Target, a bacterial TIGR03643 family protein: MKHPVLDPASVGEIIEMALSDHDSFAAIKNLHGLGPDAVKTLMRQNLKTGSYRAWRRRVRAFSDRREVYK

Starting antibody Fv, with each chain numbered sequentially: VH: QVQLVQSGAEVKKPGSSVKVSCKASGYTFNDYIISWVRQAPGQGLEWIGGIVIGYDYTNYNAKFQGRVTITVDKSTTTAYMELSSLRSEDTAVYFCARLAPRSGERGFDVWGQGTTVTVSS VL: DIQMTQSPSSLSASVGDRVTITCKASQSVTDRLAWYQQKPGKAPKFLIYAASGRASGVPDRFSGSGSGTDFTLTISSLQPEDFATYFCQQYRRSPRTFGQGTKLEIK

In silico complex, binder last:
């Protein structure tokens, strides 16, 4: 799946939102136009492997307990 | 309750470095973003960068890239900003600030008291 | 970088007046705009998020409006404690940028 071409100036803000426990994937899509798979790809490309894995675990764990988390 | 307390004023010579600390209390430090903002005398505010503490992810203003390092010590709930190769135009009050946690509210909701850094020969 | 330009740079007003401060972005920031109040020698205080939302504890005489490039902060009935400098800040794109400030003085 191709994601939209990102303005480099938006990348830092998108990553900050994705790493937040308080910003849903829907919020990121509404503001920046990226769906969850494109966000996951961006995160893998920009985080160290350990941080990416920790992020993926936290997203998975919290989404099981919250209707609107990510 | 929620509080950010910064280290004291610094007087530095051009070419040196400064490291400002920002001690957080009253909330879960690892769940937030700490950012650094400066204000030169009689001037507006300038965003330096920030760190997503739980993931050690830093986002810097390109203007400062290569001269600034933002770090944290999670055990003391303290953030640090180090600015190197100081020039007279780096004379400013340096603030740490917490990014508000709620979706859509990504302003700086809690600020440190500020640390005056003076760069003079 | 997105430049934020405030108008006016300063103004004088009396207690009870309705005051309007504007902020213009060099490109669209959607509604990703915050307002801060800063008193001399103090850190800024968070007033408005998302162009129009009031932060916790902010009196309802403060309101924000706008979207895209043109934004307004309104104080509906000026109080003595509102003497301060006001800054807008966009958070749509990195780096986050602030307006140059509007100094509000009491006549």

All structures here are computed, and the effect of each mutation is inferred from how a prediction model rates the interface, not from measurement.

## Mutant 1: light R32H

Light R32H ranks about level with the starting design, which remains the baseline. The arginine, in CDR-L1, rests against target L31. Histidine keeps that contact, hydrogen bonds to the L31 backbone and reaches target H32. Meanwhile, some heavy-chain contacts form and others disappear, so gains and losses may cancel.

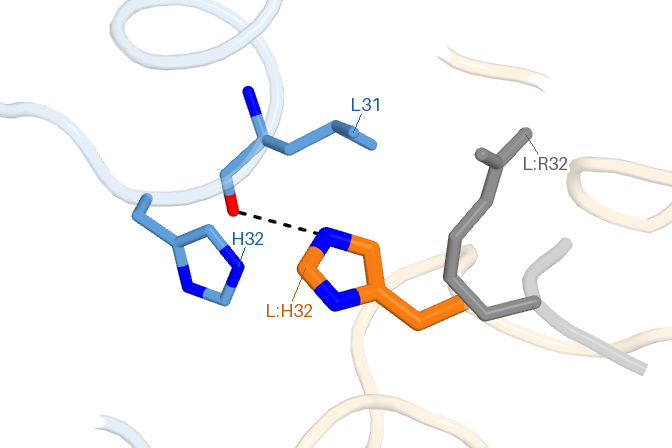
Light R32H beside target L31 and H32, with the old side chain in gray, the new one in orange and target residues in blue. In every panel, a dashed line is a polar contact in that particular model; the text counts only contacts that most of the models share.

## Mutant 2: heavy L99R

Heavy L99R is predicted to bind better and becomes the baseline. At this CDR-H3 position, leucine and arginine alike only graze target E16, so direct contacts do not explain the gain. One possibility is that a positive charge suits the acidic surface around target E16 and D23.

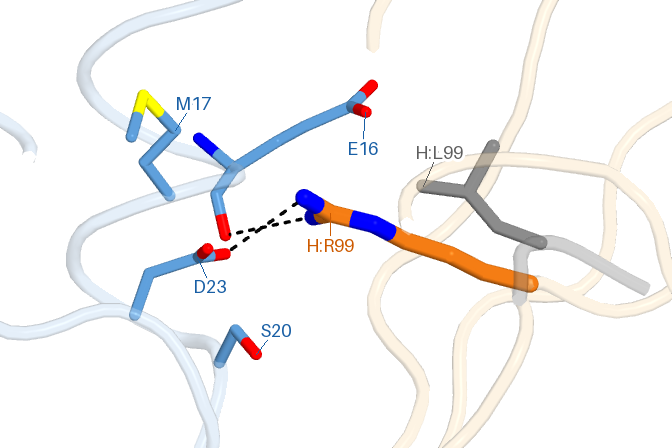
Heavy L99R near target E16, M17, S20 and D23.

## Mutant 3: light R96P

The predicted effect of light R96P is negative, and the arginine stays. From CDR-L3 it forms salt bridges with target E13 and E16, which lie a helical turn apart. Proline is uncharged and makes no lasting contact, so the lost charge pairing is the likely cost.

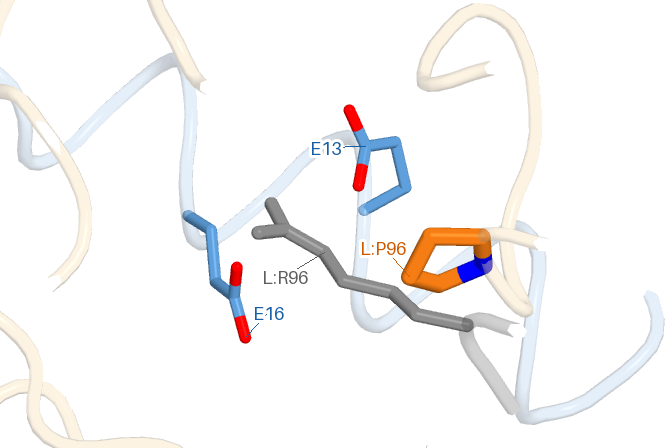
Light R96P with target E13 and E16.

## Mutant 4: heavy Y55R

Heavy Y55R ranks far lower than the baseline and is discarded. This CDR-H2 tyrosine nestles against target L19, S51, A54 and W55, while its backbone hydrogen bonds to S51. With arginine, the antibody cannot be placed reliably. A flexible, charged side chain probably substitutes poorly for a ring on this largely nonpolar patch.

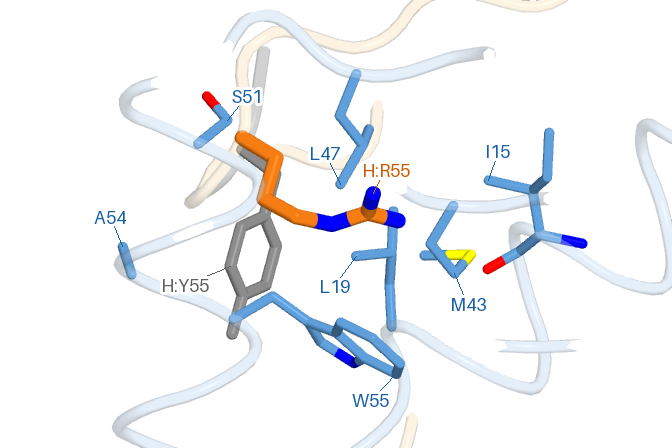
Heavy Y55R overlaid on the baseline pose, near target L19, S51, A54 and W55.

## Mutant 5: light R32Y

Light R32Y underperforms in silico and is not kept. Tyrosine lies against target L31, as arginine does. Elsewhere, light R93 loses touch with target A9, and heavy N59 meets target G12. These small shifts offer no clear explanation.

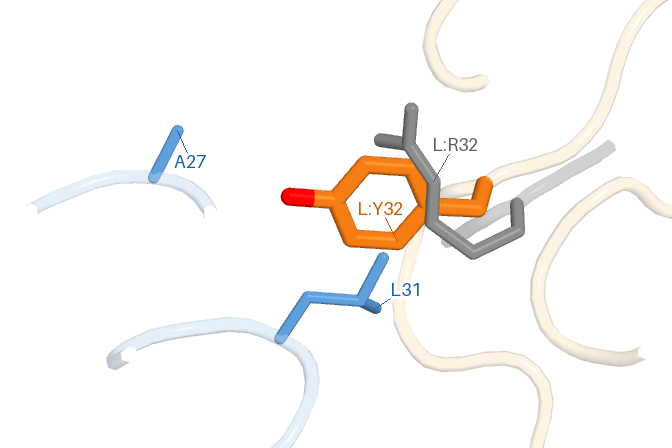
Light R32Y beside target A27 and L31.

## Mutant 6: heavy Y57L

With heavy Y57L, the antibody is expected to be a much weaker binder, so the baseline stands. The tyrosine, also in CDR-H2, covers target I15 and L47, while the leucine mutant yields no trustworthy model of the complex. Hydrophobicity alone seems insufficient here; the ring's reach and flat shape may matter.

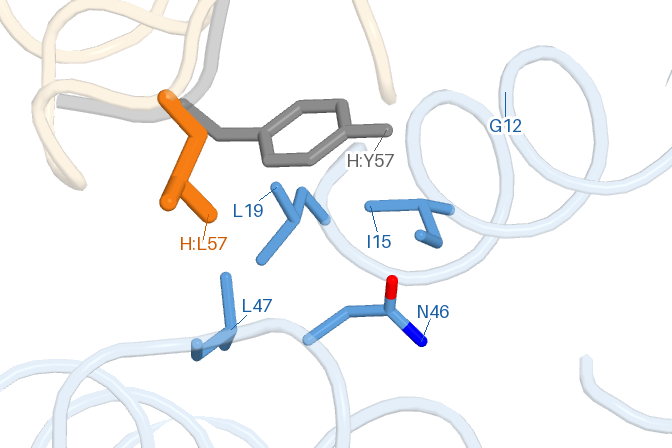
Heavy Y57L overlaid on the baseline pose, near target I15, L19 and L47.

## Mutant 7: heavy R106K, light R32E/R93S

Heavy R106K together with light R32E/R93S is predicted to bind worse, and the set is dropped. The salt bridges from heavy R106 to target D23 and from light R93 to target D7 both vanish, and light E32 only brushes target L31. Removing positive charge opposite an acidic surface is a plausible cause, but no single mutation can be blamed.

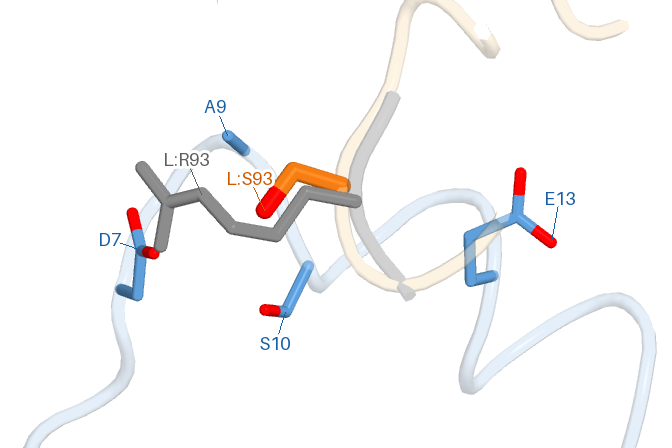
Light R93S with target D7, A9, S10 and E13.

## Mutant 8: heavy P101Y/R102H/G104K

Heavy P101Y/R102H/G104K outperforms the baseline in silico, and all three mutations are carried forward. The original CDR-H3 residues hardly engage the target. Now heavy Y101 lies against target L19 and S20, with its backbone hydrogen bonded to S20. Heavy H102 contacts target S20 and hydrogen bonds to both the side chain and backbone of target D21. Heavy K104, like the glycine, only skims target H22.

The gain probably reflects a closer fit to the target loop beginning at S20, though the individual contributions cannot be separated.

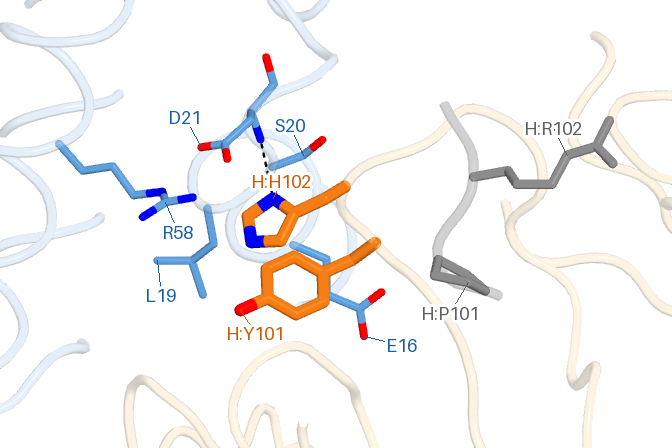
Heavy P101Y/R102H near target L19, S20 and D21, with the previous binder overlaid on the new pose.

## Mutant 9: heavy R106K

Heavy R106K alone ranks higher and joins the baseline. Lysine retains the salt bridge to target D23 but gives up arginine's hydrogen bond to target S20, while heavy R99 and Y101 settle against target E16. The slimmer cation may give its neighbors room. This mutation is also part of mutant 7, on an earlier baseline, which shows how little a combined outcome says about each component.

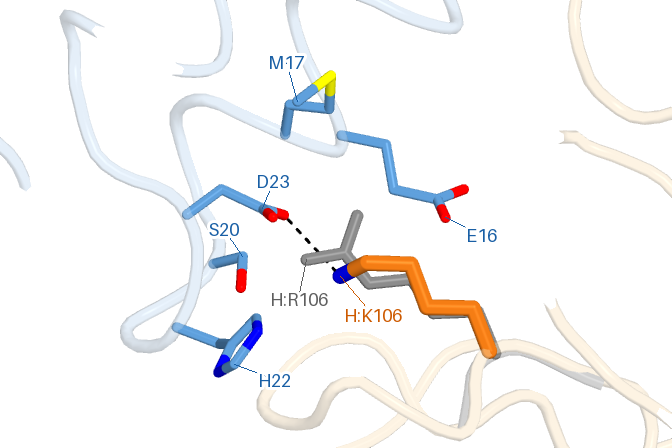
Heavy R106K near target E16, S20 and D23.

## Mutant 10: heavy Y55M/R99H, light R92K

Combining heavy Y55M/R99H with light R92K has a strongly negative predicted effect, and none is kept. In the baseline, heavy Y55 occupies the patch around target W55, heavy R99 forms a salt bridge with target E16, and light R92 hydrogen bonds to target L31 and H32. The mutant's placement is too uncertain to interpret, so the loss cannot be traced to one site.

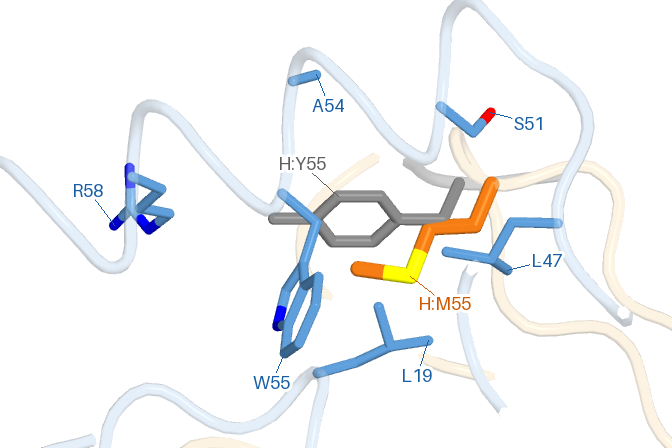
Heavy Y55M overlaid on the baseline pose, near target L19, S51, A54 and W55.

## Mutant 11: light R32Y

On the current baseline, light R32Y is again predicted to bind worse and is set aside. Its contact with target L31 persists, but light T30 no longer rests on that leucine, and heavy R99 and Y101 loosen from target E16. The bulky ring may nudge the antibody's seating, although the contacts lost differ from those in mutant 5.

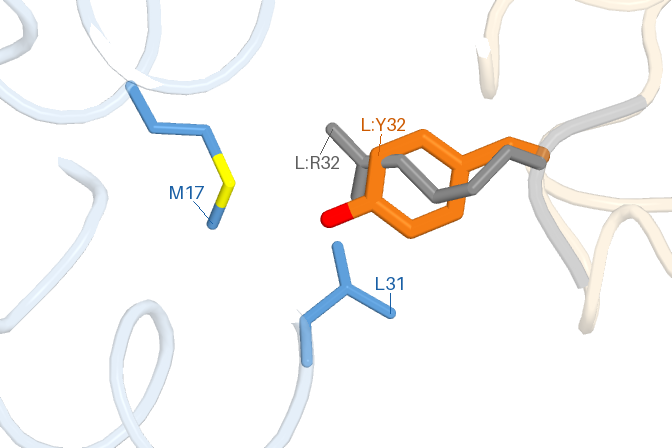
Light R32Y beside target M17 and L31.

## Mutant 12: light R92G

Light R92G ranks much lower, so arginine is retained. This CDR-L3 residue leans on target L31 and hydrogen bonds to its backbone and to target H32. Glycine manages only a bond from its own backbone to H32, and heavy I33, R99 and Y101 lose their packing against target E16. The long side chain may help orient the whole antibody.

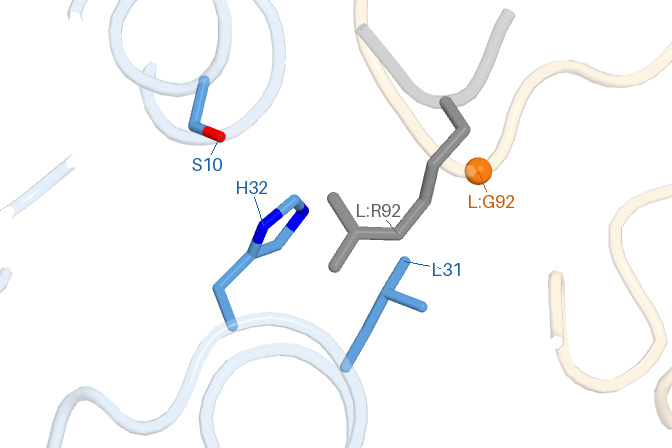
Light R92G with target S10, L31 and H32.

## Mutant 13: heavy Y55F

Heavy Y55F is expected to be a far weaker binder and is not adopted. Phenylalanine still meets target L19, S51 and W55, but trades target A54 for L47, and the hydrogen bond to S51 is lost. Packing by heavy R99 and Y101 also recedes. Since the S51 bond comes from the tyrosine's backbone, removing the hydroxyl presumably acts indirectly, perhaps by changing how the ring sits.

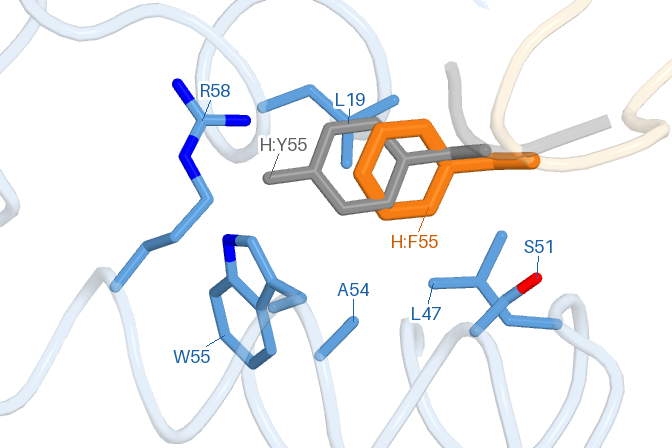
Heavy Y55F among target L19, L47, S51, A54 and W55.

## Mutant 14: heavy S103M, light R32S/S94G

Heavy S103M with light R32S/S94G underperforms severely in silico, leaving the baseline unchanged. Heavy M103, like the serine, makes only glancing contact with target H22. Light S32 no longer reaches target L31. Light G94 preserves the backbone-to-backbone bond with target A9 but lacks serine's hydrogen bond to target E13. The light-chain losses could explain the drop, though neither is tested alone.

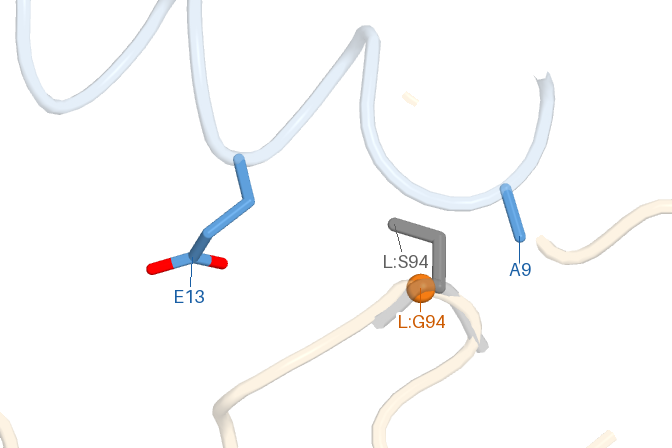
Light S94G with target A9 and E13.

## Mutant 15: heavy Y57K/R99N, light T30L

Heavy Y57K/R99N plus light T30L is predicted to bind far worse and is rejected. Heavy K57 still touches target I15 and L47 and adds a hydrogen bond to the backbone of target N46, but heavy D56 loses its salt bridge to target K48. Heavy N99 cannot replace arginine's charge pairing with target E16. Light L30 stays against target L31, while light R32 and R92 cease to pack there. Any of these losses may contribute.

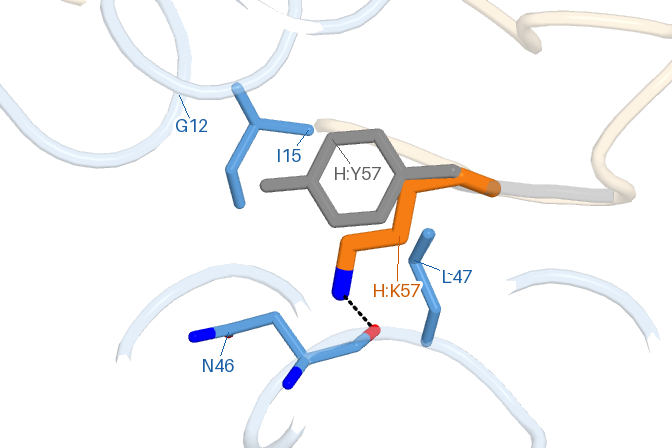
Heavy Y57K with target G12, I15, N46 and L47.

## What the predictions favor

The best design is mutant 9, which carries heavy L99R/P101Y/R102H/G104K/R106K and the original light chain. It ranks far higher than the start, and its interface is modelled with confidence.

Its sequence: VH: QVQLVQSGAEVKKPGSSVKVSCKASGYTFNDYIISWVRQAPGQGLEWIGGIVIGYDYTNYNAKFQGRVTITVDKSTTTAYMELSSLRSEDTAVYFCARRAYHSKEKGFDVWGQGTTVTVSS VL: DIQMTQSPSSLSASVGDRVTITCKASQSVTDRLAWYQQKPGKAPKFLIYAASGRASGVPDRFSGSGSGTDFTLTISSLQPEDFATYFCQQYRRSPRTFGQGTKLEIK

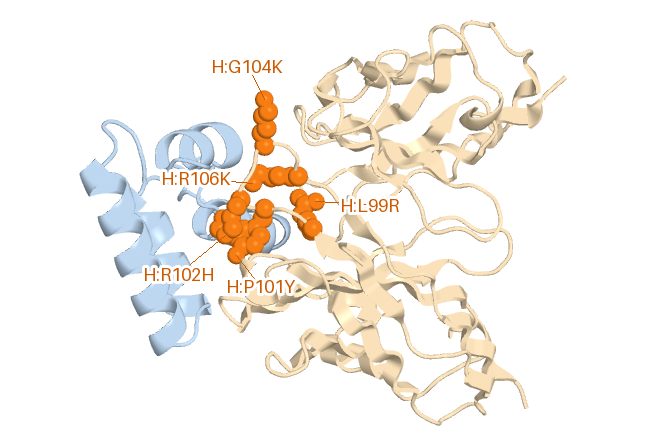
The final complex, with the target in pale blue, the binder in pale orange and side chains that differ from the start as orange spheres.

The predictions favor positive side chains opposite the target's acidic residues: light R93 at target D7, light R96 at target E13 and E16, heavy R99 at E16, and heavy K106 at target D23. They also favor a CDR-H3 that follows the target from L19 to H22, as heavy Y101, H102 and K104 do together through packing and hydrogen bonds.

On the nonpolar surface formed by target I15, L19, L47, A54 and W55, tyrosine is preferred at heavy 55 and 57. Around target L31 and H32, the preference is for arginine at light 92 and arginine or histidine at light 32. Light S94 adds a hydrogen bond to target E13.

The changes to avoid, by these predictions, are replacing either of those CDR-H2 tyrosines, even with phenylalanine at heavy 55, stripping the CDR-L3 arginines, and placing tyrosine at light 32.